The starting design is a 64-residue minibinder that lays two helices against the DNA-binding protein H-NS from Morganella morganii, mixing hydrophobic contacts with salt bridges.

Target: MSELTKEQEYEIVSSTLSSLTSLRRFCNSKSYDWLEEVNEKLMGLIDERREDEEKRKAELEEIESRRLKVIAFAEELGLSPDQLTVSVFELEQQPGKKVKSKKNNKPKYRFTDPDTGKTETWTGQGRKKKGLQKLLDAGHSIEEFLIETDNSNKDS

Starting design: SNMTLKEKLDEGIDNAIVFIKKLKRILSDLSESEEERRKAIREAIDTAEDILELYIEDKAELEQ

Modelled complex:
């Protein structure tokens, strides 16, 4: 193939870098100065992401702590122990892609604001909109407002 | 014991929804003079809703 797509180029790079054997072979083909320059660039990029990743992990740890407190509170109220049964850490075991994709602009929920009558959307990130919160308070479940993605399956 | 993440999330969403409804019912039965108890339940609802949102987001990413 004389031409590669960007996706194909990134896949090749990823395969080369992710194996110690292939990484060593690649690095042996480069000058020391070139390797030092690439290392400095990569460390800078890691530092940029480390701040975001640490913040994200701290937020998840806080939510997990709150989850455990709510479970204990539910037991004090005499409610079933089957509350909030999936730990935040079980969700974290998925590929890290989910956190990165949360910055996308795609709406996840669509609802009609009961005060204005207008249809609104929400990305699922940040505070819930007042109209959506009001619908949940009225007894609706948030799953009712999920936007289905009927164009997500291009491969099959 | 061998449930997939999808199956755990389906159950977790259902249980979280029921739990939130129970807490909202308890909150609605409290008088305005029970401010500390109302605050504690409101905080529990907020936490449960945050966690429900995480379950729904992960289920949506699994997309079948």
């Amino acid at each position: 193939m004389s031409e590669l797509t960007k996706e194909q180029e990134y896949e090749i790079v990823s395969s080369t870098l992710s194996s110690l054997t292939s990484l060593r072979r690649f690095c042996n083909s480069k000058s020391y100065d070139w390797l030092e320059e690439v290392n400095e660039k990569l460390m800078g990029l890691i530092d940029e992401r480390r701040e975001d990743e640490e913040k994200r992990k701290a937020e998840l740890e806080e939510i997990e702590s709150r989850r455990l407190k709510v479970i204990a509170f539910a037991e004090e109220l005499g409610l079933s122990p089957d509350q909030l049964t999936v730990s935040v850490f079980e969700l974290e075991q998925q590929p890290g892609k989910k956190v990165k994709s949360k910055k996308n602009n795609k709406p996840k929920y669509r609802f009609t604001d009961p005060d204005t009558g207008k249809t609104e959307t929400w990305t699922g990130q940040g505070r819930k909109k007042k109209g959506l919160q009001k619908l949940l308070d009225a007894g609706h479940s948030i799953e009712e407002f999920l936007i289905e993605t009927d164009n997500s399956n291009k491969d099959s | 014991s061998n449930m997939t993440l999808k199956e755990k999330l389906d159950e977790g969403i259902d249980n979280a929804i029921v739990f939130i409804k129970k807490l909202k019912r308890i909150l609605s039965d409290l008088s305005e003079s029970e401010e500390e108890r109302r605050k504690a339940i409101r905080e529990a609802i907020d936490t449960a809703e945050d966690i429900l949102e995480l379950y729904i987001e992960d289920k949506a990413e699994l997309e079948q």

All structures and changes in binding here are computed, not measured. Each mutant carries swaps in the binder and is compared with the parent sequence, the best design so far.

## Position 58

Binder Asp58, in the second helix, touches target Leu91 and forms a salt bridge with Lys98. Could swapping aspartate 58 to lysine tighten the hold?

Prediction: Yes, a tighter hold. The binder shifts, and Lys58 keeps the Leu91 contact while hydrogen-bonding to the target backbone at Leu91 and Gln93. Its long, positive side chain probably suits those carbonyls. This mutant becomes the parent sequence.

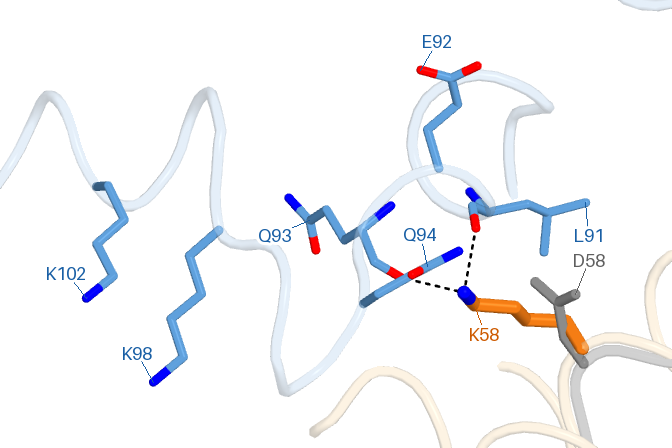
Aspartate 58 to lysine near target Leu91, Gln93 and Lys98, with the old side chain gray, the new one orange and target residues blue. The close-ups each come from a single predicted structure, whose polar contacts are dashed; the text goes by what most predictions agree on, which may be fewer bonds.

## Position 44

Binder Ala44 rests against target Val70 and Phe73. Is there any benefit from alanine 44 to leucine?

Prediction: None; it is a large liability. Leu44 touches the same residues, but the binder moves and its Ala40 leaves Phe73. The extra bulk may disturb a close fit.

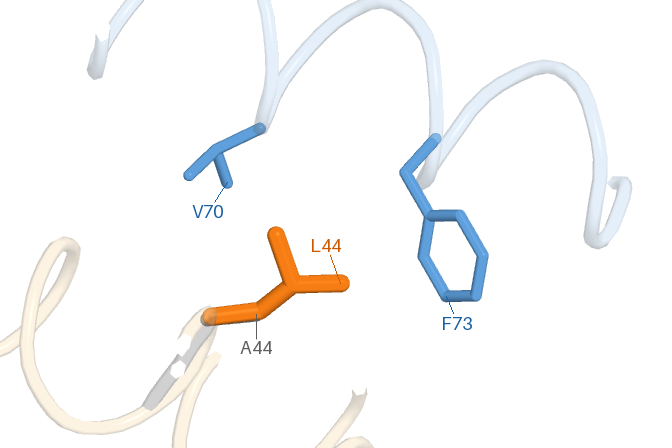
Alanine 44 to leucine beside target Val70 and Phe73.

## Position 58 again

Binder Lys58 bonds to the target backbone. Does lysine 58 to methionine make a better binder?

Prediction: No, a poorer one. Met58 touches target Leu91 and Val99 but cannot donate side-chain hydrogen bonds, which likely costs it.

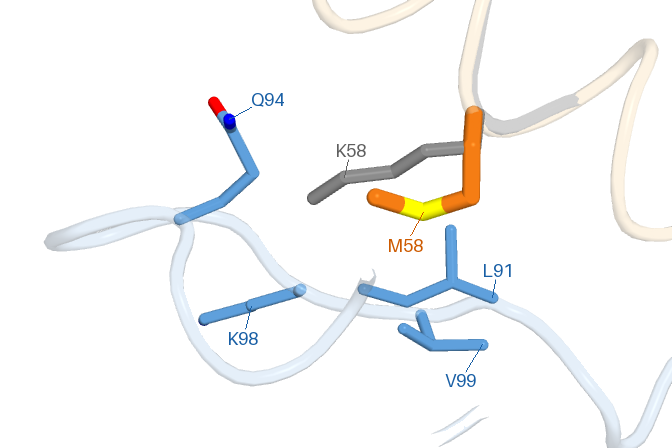
Lysine 58 to methionine near target Leu91 and Val99.

## Positions 44 and 47

Near Ala44, binder Thr47 hydrogen-bonds to target Arg66 and touches Val70. Would you regret ordering alanine 44 to phenylalanine with threonine 47 to aspartate?

Prediction: Probably; binding gets worse. Phe44 adds target Lys69, and Asp47 forms a salt bridge with Arg66 but leaves Val70. Binder Ala40 again loses Phe73, suggesting crowding, though either swap could be responsible.

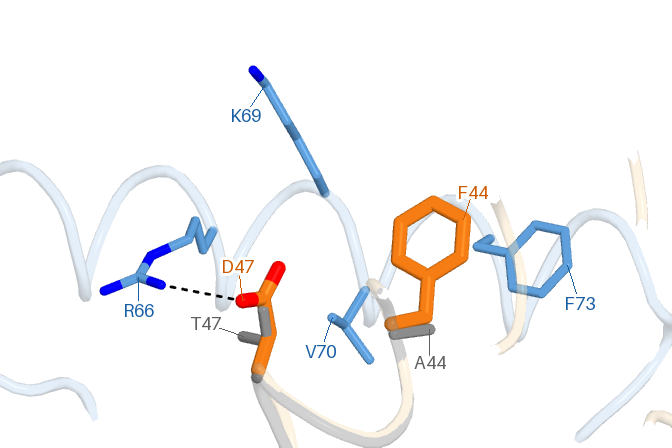
Alanine 44 to phenylalanine and threonine 47 to aspartate, with target Arg66, Lys69, Val70 and Phe73.

## Positions 47 and 55

Binder Tyr55 lies against target Leu84, Val86 and Leu91, hydrogen-bonding to the backbone at Leu84 and Val86. Is binding enhanced by tyrosine 55 to leucine with threonine 47 to lysine?

Prediction: No, greatly diminished, and the model cannot place the binder reliably. Losing tyrosine's hydroxyl could explain this, as could putting a positive charge beside target Arg66.

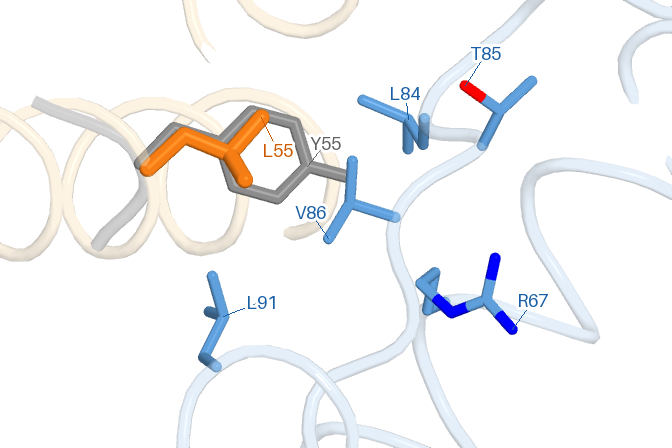
Tyrosine 55 to leucine, overlaid on the parent's pose near target Leu84, Val86 and Leu91.

## Positions 9, 19, 40 and 61

In the binder's first helix, Leu9 touches target Val86, and Phe19 nestles among Val70, Ala74, Leu79, Gln83 and Leu84. Binder Ala40 meets Phe73, while Glu61 has no lasting partner. Could leucine 9 to valine, phenylalanine 19 to lysine, alanine 40 to glutamine and glutamate 61 to alanine tighten the hold?

Prediction: No, a far looser hold. Val9 only grazes the target, and Lys19 leaves Val70, Ala74 and Leu84. Lost hydrophobic contact is a plausible cause.

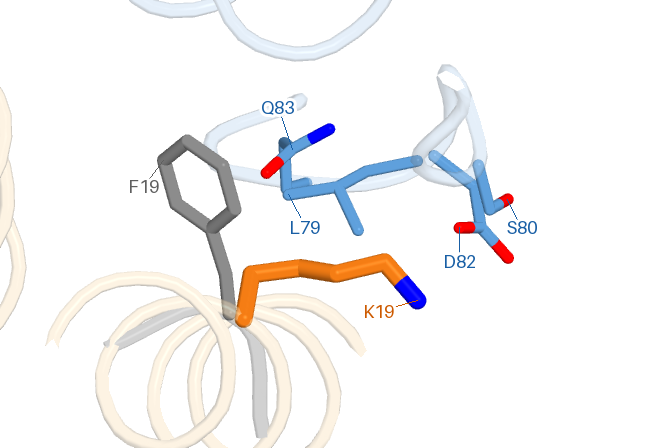
Phenylalanine 19 to lysine near target Leu79, Ser80 and Gln83.

## Positions 58 and 61

Binder Lys58 bonds to the target's Leu91 and Gln93 backbone, and Glu61 is free. Any benefit from lysine 58 to arginine with glutamate 61 to glutamine?

Prediction: No benefit, no harm. Arg58 keeps the bond to Leu91, apparently filling lysine's role, and Gln61 stays free. The parent sequence stands.

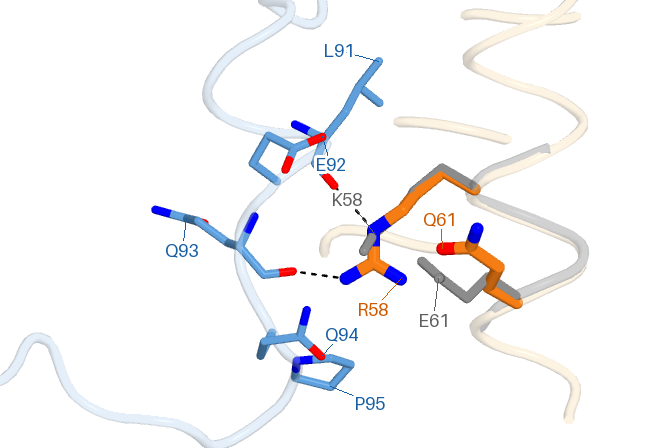
Lysine 58 to arginine and glutamate 61 to glutamine, with target Leu91 and Gln93.

## Position 19

Binder Phe19 occupies a largely hydrophobic patch. Does phenylalanine 19 to lysine, on its own, make a better binder?

Prediction: No, a poorer one. Lys19 hydrogen-bonds to target Gln83 and the Ser80 backbone but loses Val70 and Leu84. The polar bonds seemingly cannot repay that loss.

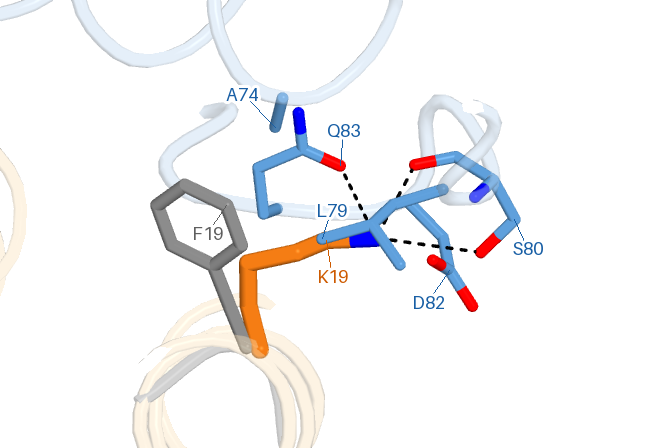
Phenylalanine 19 to lysine near target Ala74, Leu79, Ser80 and Gln83.

## Positions 5 and 19

Binder Leu5 touches target Glu90, and Phe19 fills its patch. Would you regret leucine 5 to lysine with phenylalanine 19 to threonine?

Prediction: Probably; binding gets much worse. Lys5 bonds to the Glu90 backbone, while Thr19 reaches only target Gln83. The vacated patch is the likely cost, though neither swap is tested alone.

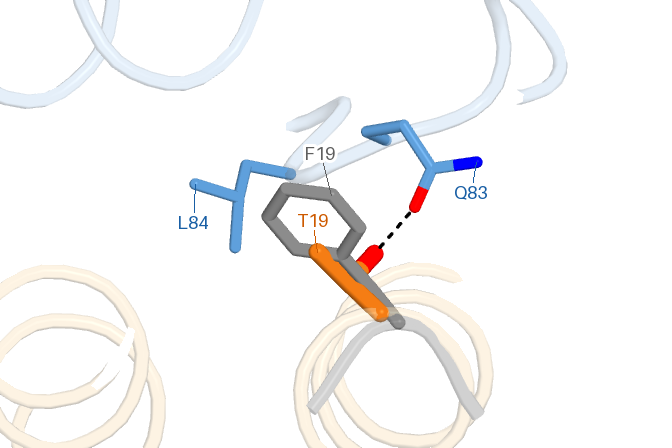
Phenylalanine 19 to threonine beside target Gln83 and Leu84.

## Positions 15, 16, 26 and 55

Binder Asn15 bonds to the target's Asp82 backbone, Ala16 and Ile26 graze Leu84 and Leu77 respectively, and Tyr55 grips the loop around Val86. Is binding enhanced by asparagine 15 to glutamine, alanine 16 to phenylalanine, isoleucine 26 to leucine and tyrosine 55 to valine?

Prediction: No, sharply diminished, with no trustworthy bound structure. This echoes the earlier mutant lacking Tyr55, although the other swaps may contribute.

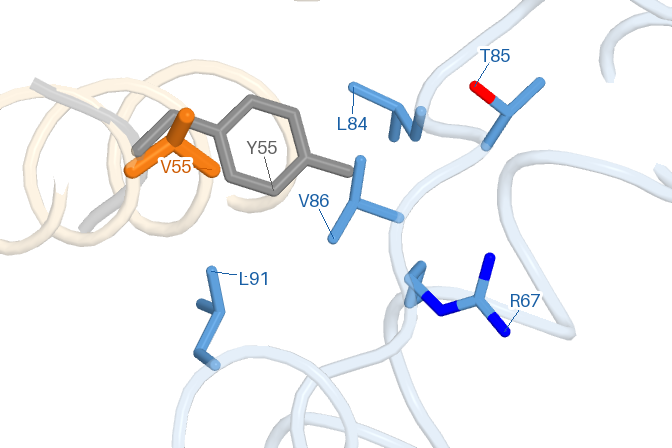
Tyrosine 55 to valine, overlaid on the parent's pose near target Leu84, Val86 and Leu91.

## Positions 37 and 46

Binder Arg37 brushes target Leu77, and binder Asp46 brushes Arg66. Could arginine 37 to lysine with aspartate 46 to isoleucine tighten the hold?

Prediction: No, the hold stays similar. Both remain at the fringe, where side-chain chemistry probably matters little. Neither swap is kept.

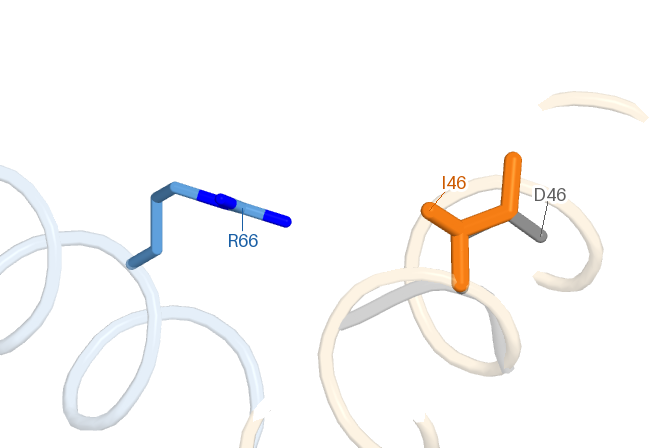
Aspartate 46 to isoleucine near target Arg66.

## Positions 47 and 58

Binder Thr47 and Lys58 hydrogen-bond to target Arg66 and the loop backbone, respectively. Any benefit from threonine 47 to tryptophan with lysine 58 to glutamine?

Prediction: No benefit, no harm. Trp47 spreads over target Arg66, Lys69 and Val70, while Gln58 touches Leu91 without the backbone bonds. A gain may offset a loss. The parent sequence stays.

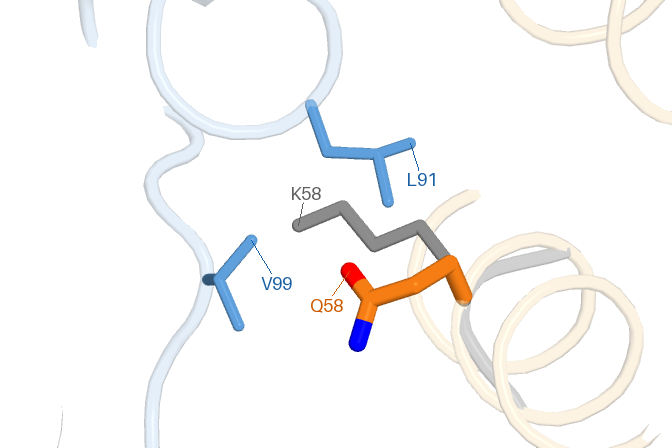
Lysine 58 to glutamine near target Leu91 and Val99.

## Position 19 again

Binder Phe19 spans the patch between target Val70 and Leu84. Does phenylalanine 19 to leucine make a better binder?

Prediction: No, they are on par, so phenylalanine stays. Leu19 touches only target Gln83 and Leu84, suggesting that hydrophobic character matters more here than the ring.

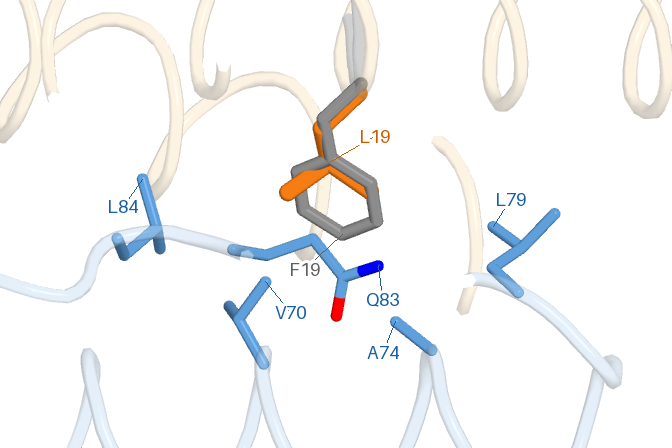
Phenylalanine 19 to leucine among target Val70, Ala74, Leu79, Gln83 and Leu84.

## Positions 8 and 51

Binder Lys8 forms a salt bridge with target Glu90, and binder Ile51 touches Arg67 and Leu84. Would you regret lysine 8 to arginine with isoleucine 51 to phenylalanine?

Prediction: No, binding improves. As the binder shifts, Arg8 keeps the bridge and adds target Val86 and a bond to the Thr85 backbone, while Phe51 also reaches Ile63. Either larger side chain may be helping, and both enter the parent sequence.

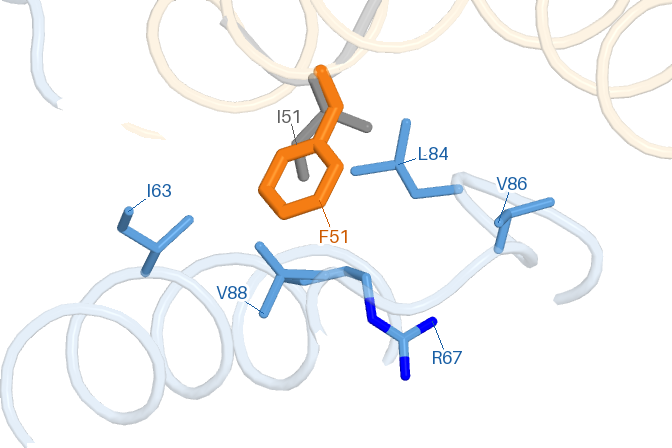
Isoleucine 51 to phenylalanine among target Ile63, Arg67 and Leu84.

## Positions 5, 12, 47 and 53

Binder Leu5 now touches target Val86 and Gln94, and Gly12 has no regular partner. Binder Thr47 meets Arg66 and Val70, and Glu53 pairs with target Lys102. Is binding enhanced by leucine 5 to phenylalanine, glycine 12 to alanine, threonine 47 to isoleucine and glutamate 53 to alanine?

Prediction: Yes, enhanced. Phe5 adds target Glu90, Ala12 grazes Thr85 and Val86, Ile47 keeps its neighbors, and Ala53 gives up the salt bridge. More hydrophobic contact and alanine's preference for helices may help, but the credit cannot be divided. All are carried forward.

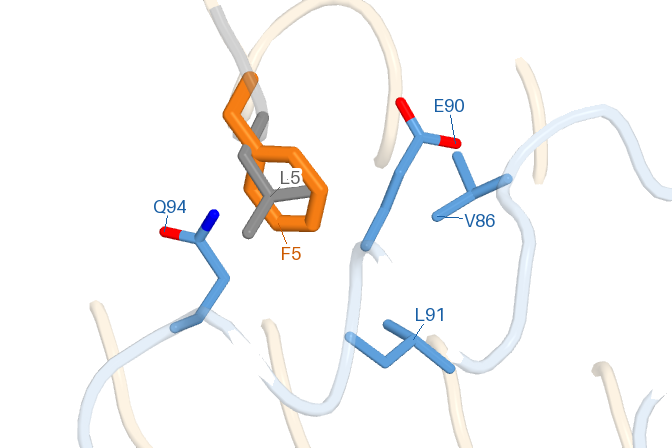
Leucine 5 to phenylalanine near target Val86, Glu90 and Gln94.

## Position 57

Binder Glu57 just brushes target Lys97. Could glutamate 57 to isoleucine tighten the hold?

Prediction: No, the hold stays similar. Ile57 finds no lasting contact, probably because it lies outside the interface, and is not kept.

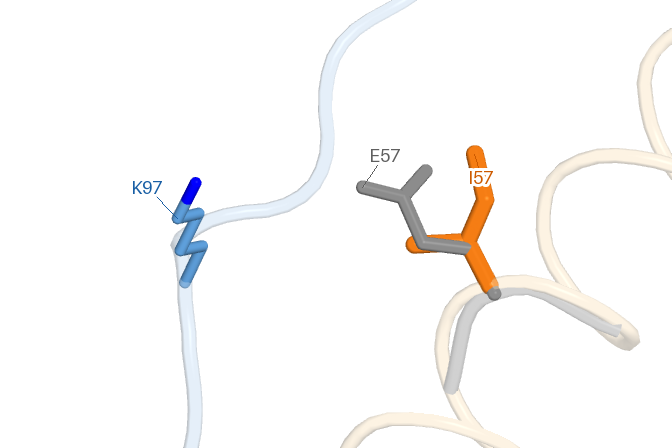
Glutamate 57 to isoleucine near target Lys97.

## What the target wants

The best design, predicted to bind far better than the start and with a confidently modelled interface, carries Phe5, Arg8, Ala12, Ile47, Phe51, Ala53 and Lys58.

Final design: SNMTFKERLDEAIDNAIVFIKKLKRILSDLSESEEERRKAIREAIDIAEDFLALYIEKKAELEQ

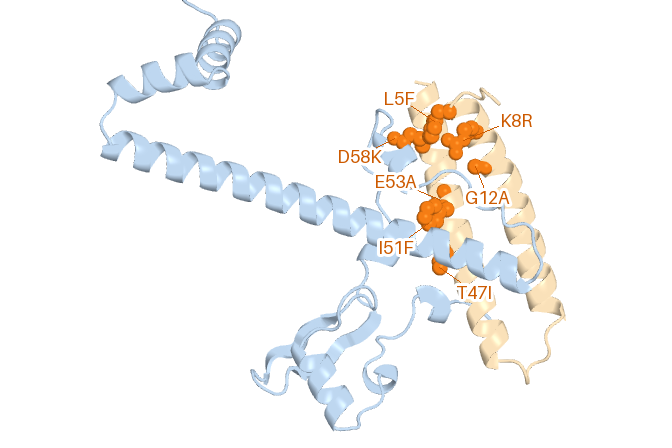
The final complex, with the target pale blue, the binder pale orange and the changed side chains as orange spheres.

The predictions favor a hydrophobic center: phenylalanine or leucine at binder position 19 near target Leu84, and small Ala44 against Phe73. They also favor keeping Tyr55, which combines packing with bonds to the target's loop backbone, and a long hydrogen-bond donor, lysine or arginine, at 58 near Leu91.

Binder Phe51 near target Ile63, Arg8 facing Glu90, Phe5 over Val86 and Ile47 against Val70 are favored too, though only as parts of combined swaps. The predictions argue against polar residues at 19, bulk at 44 and aspartate or methionine at 58, and show little to gain from the swaps tried at fringe positions 37, 46 and 57.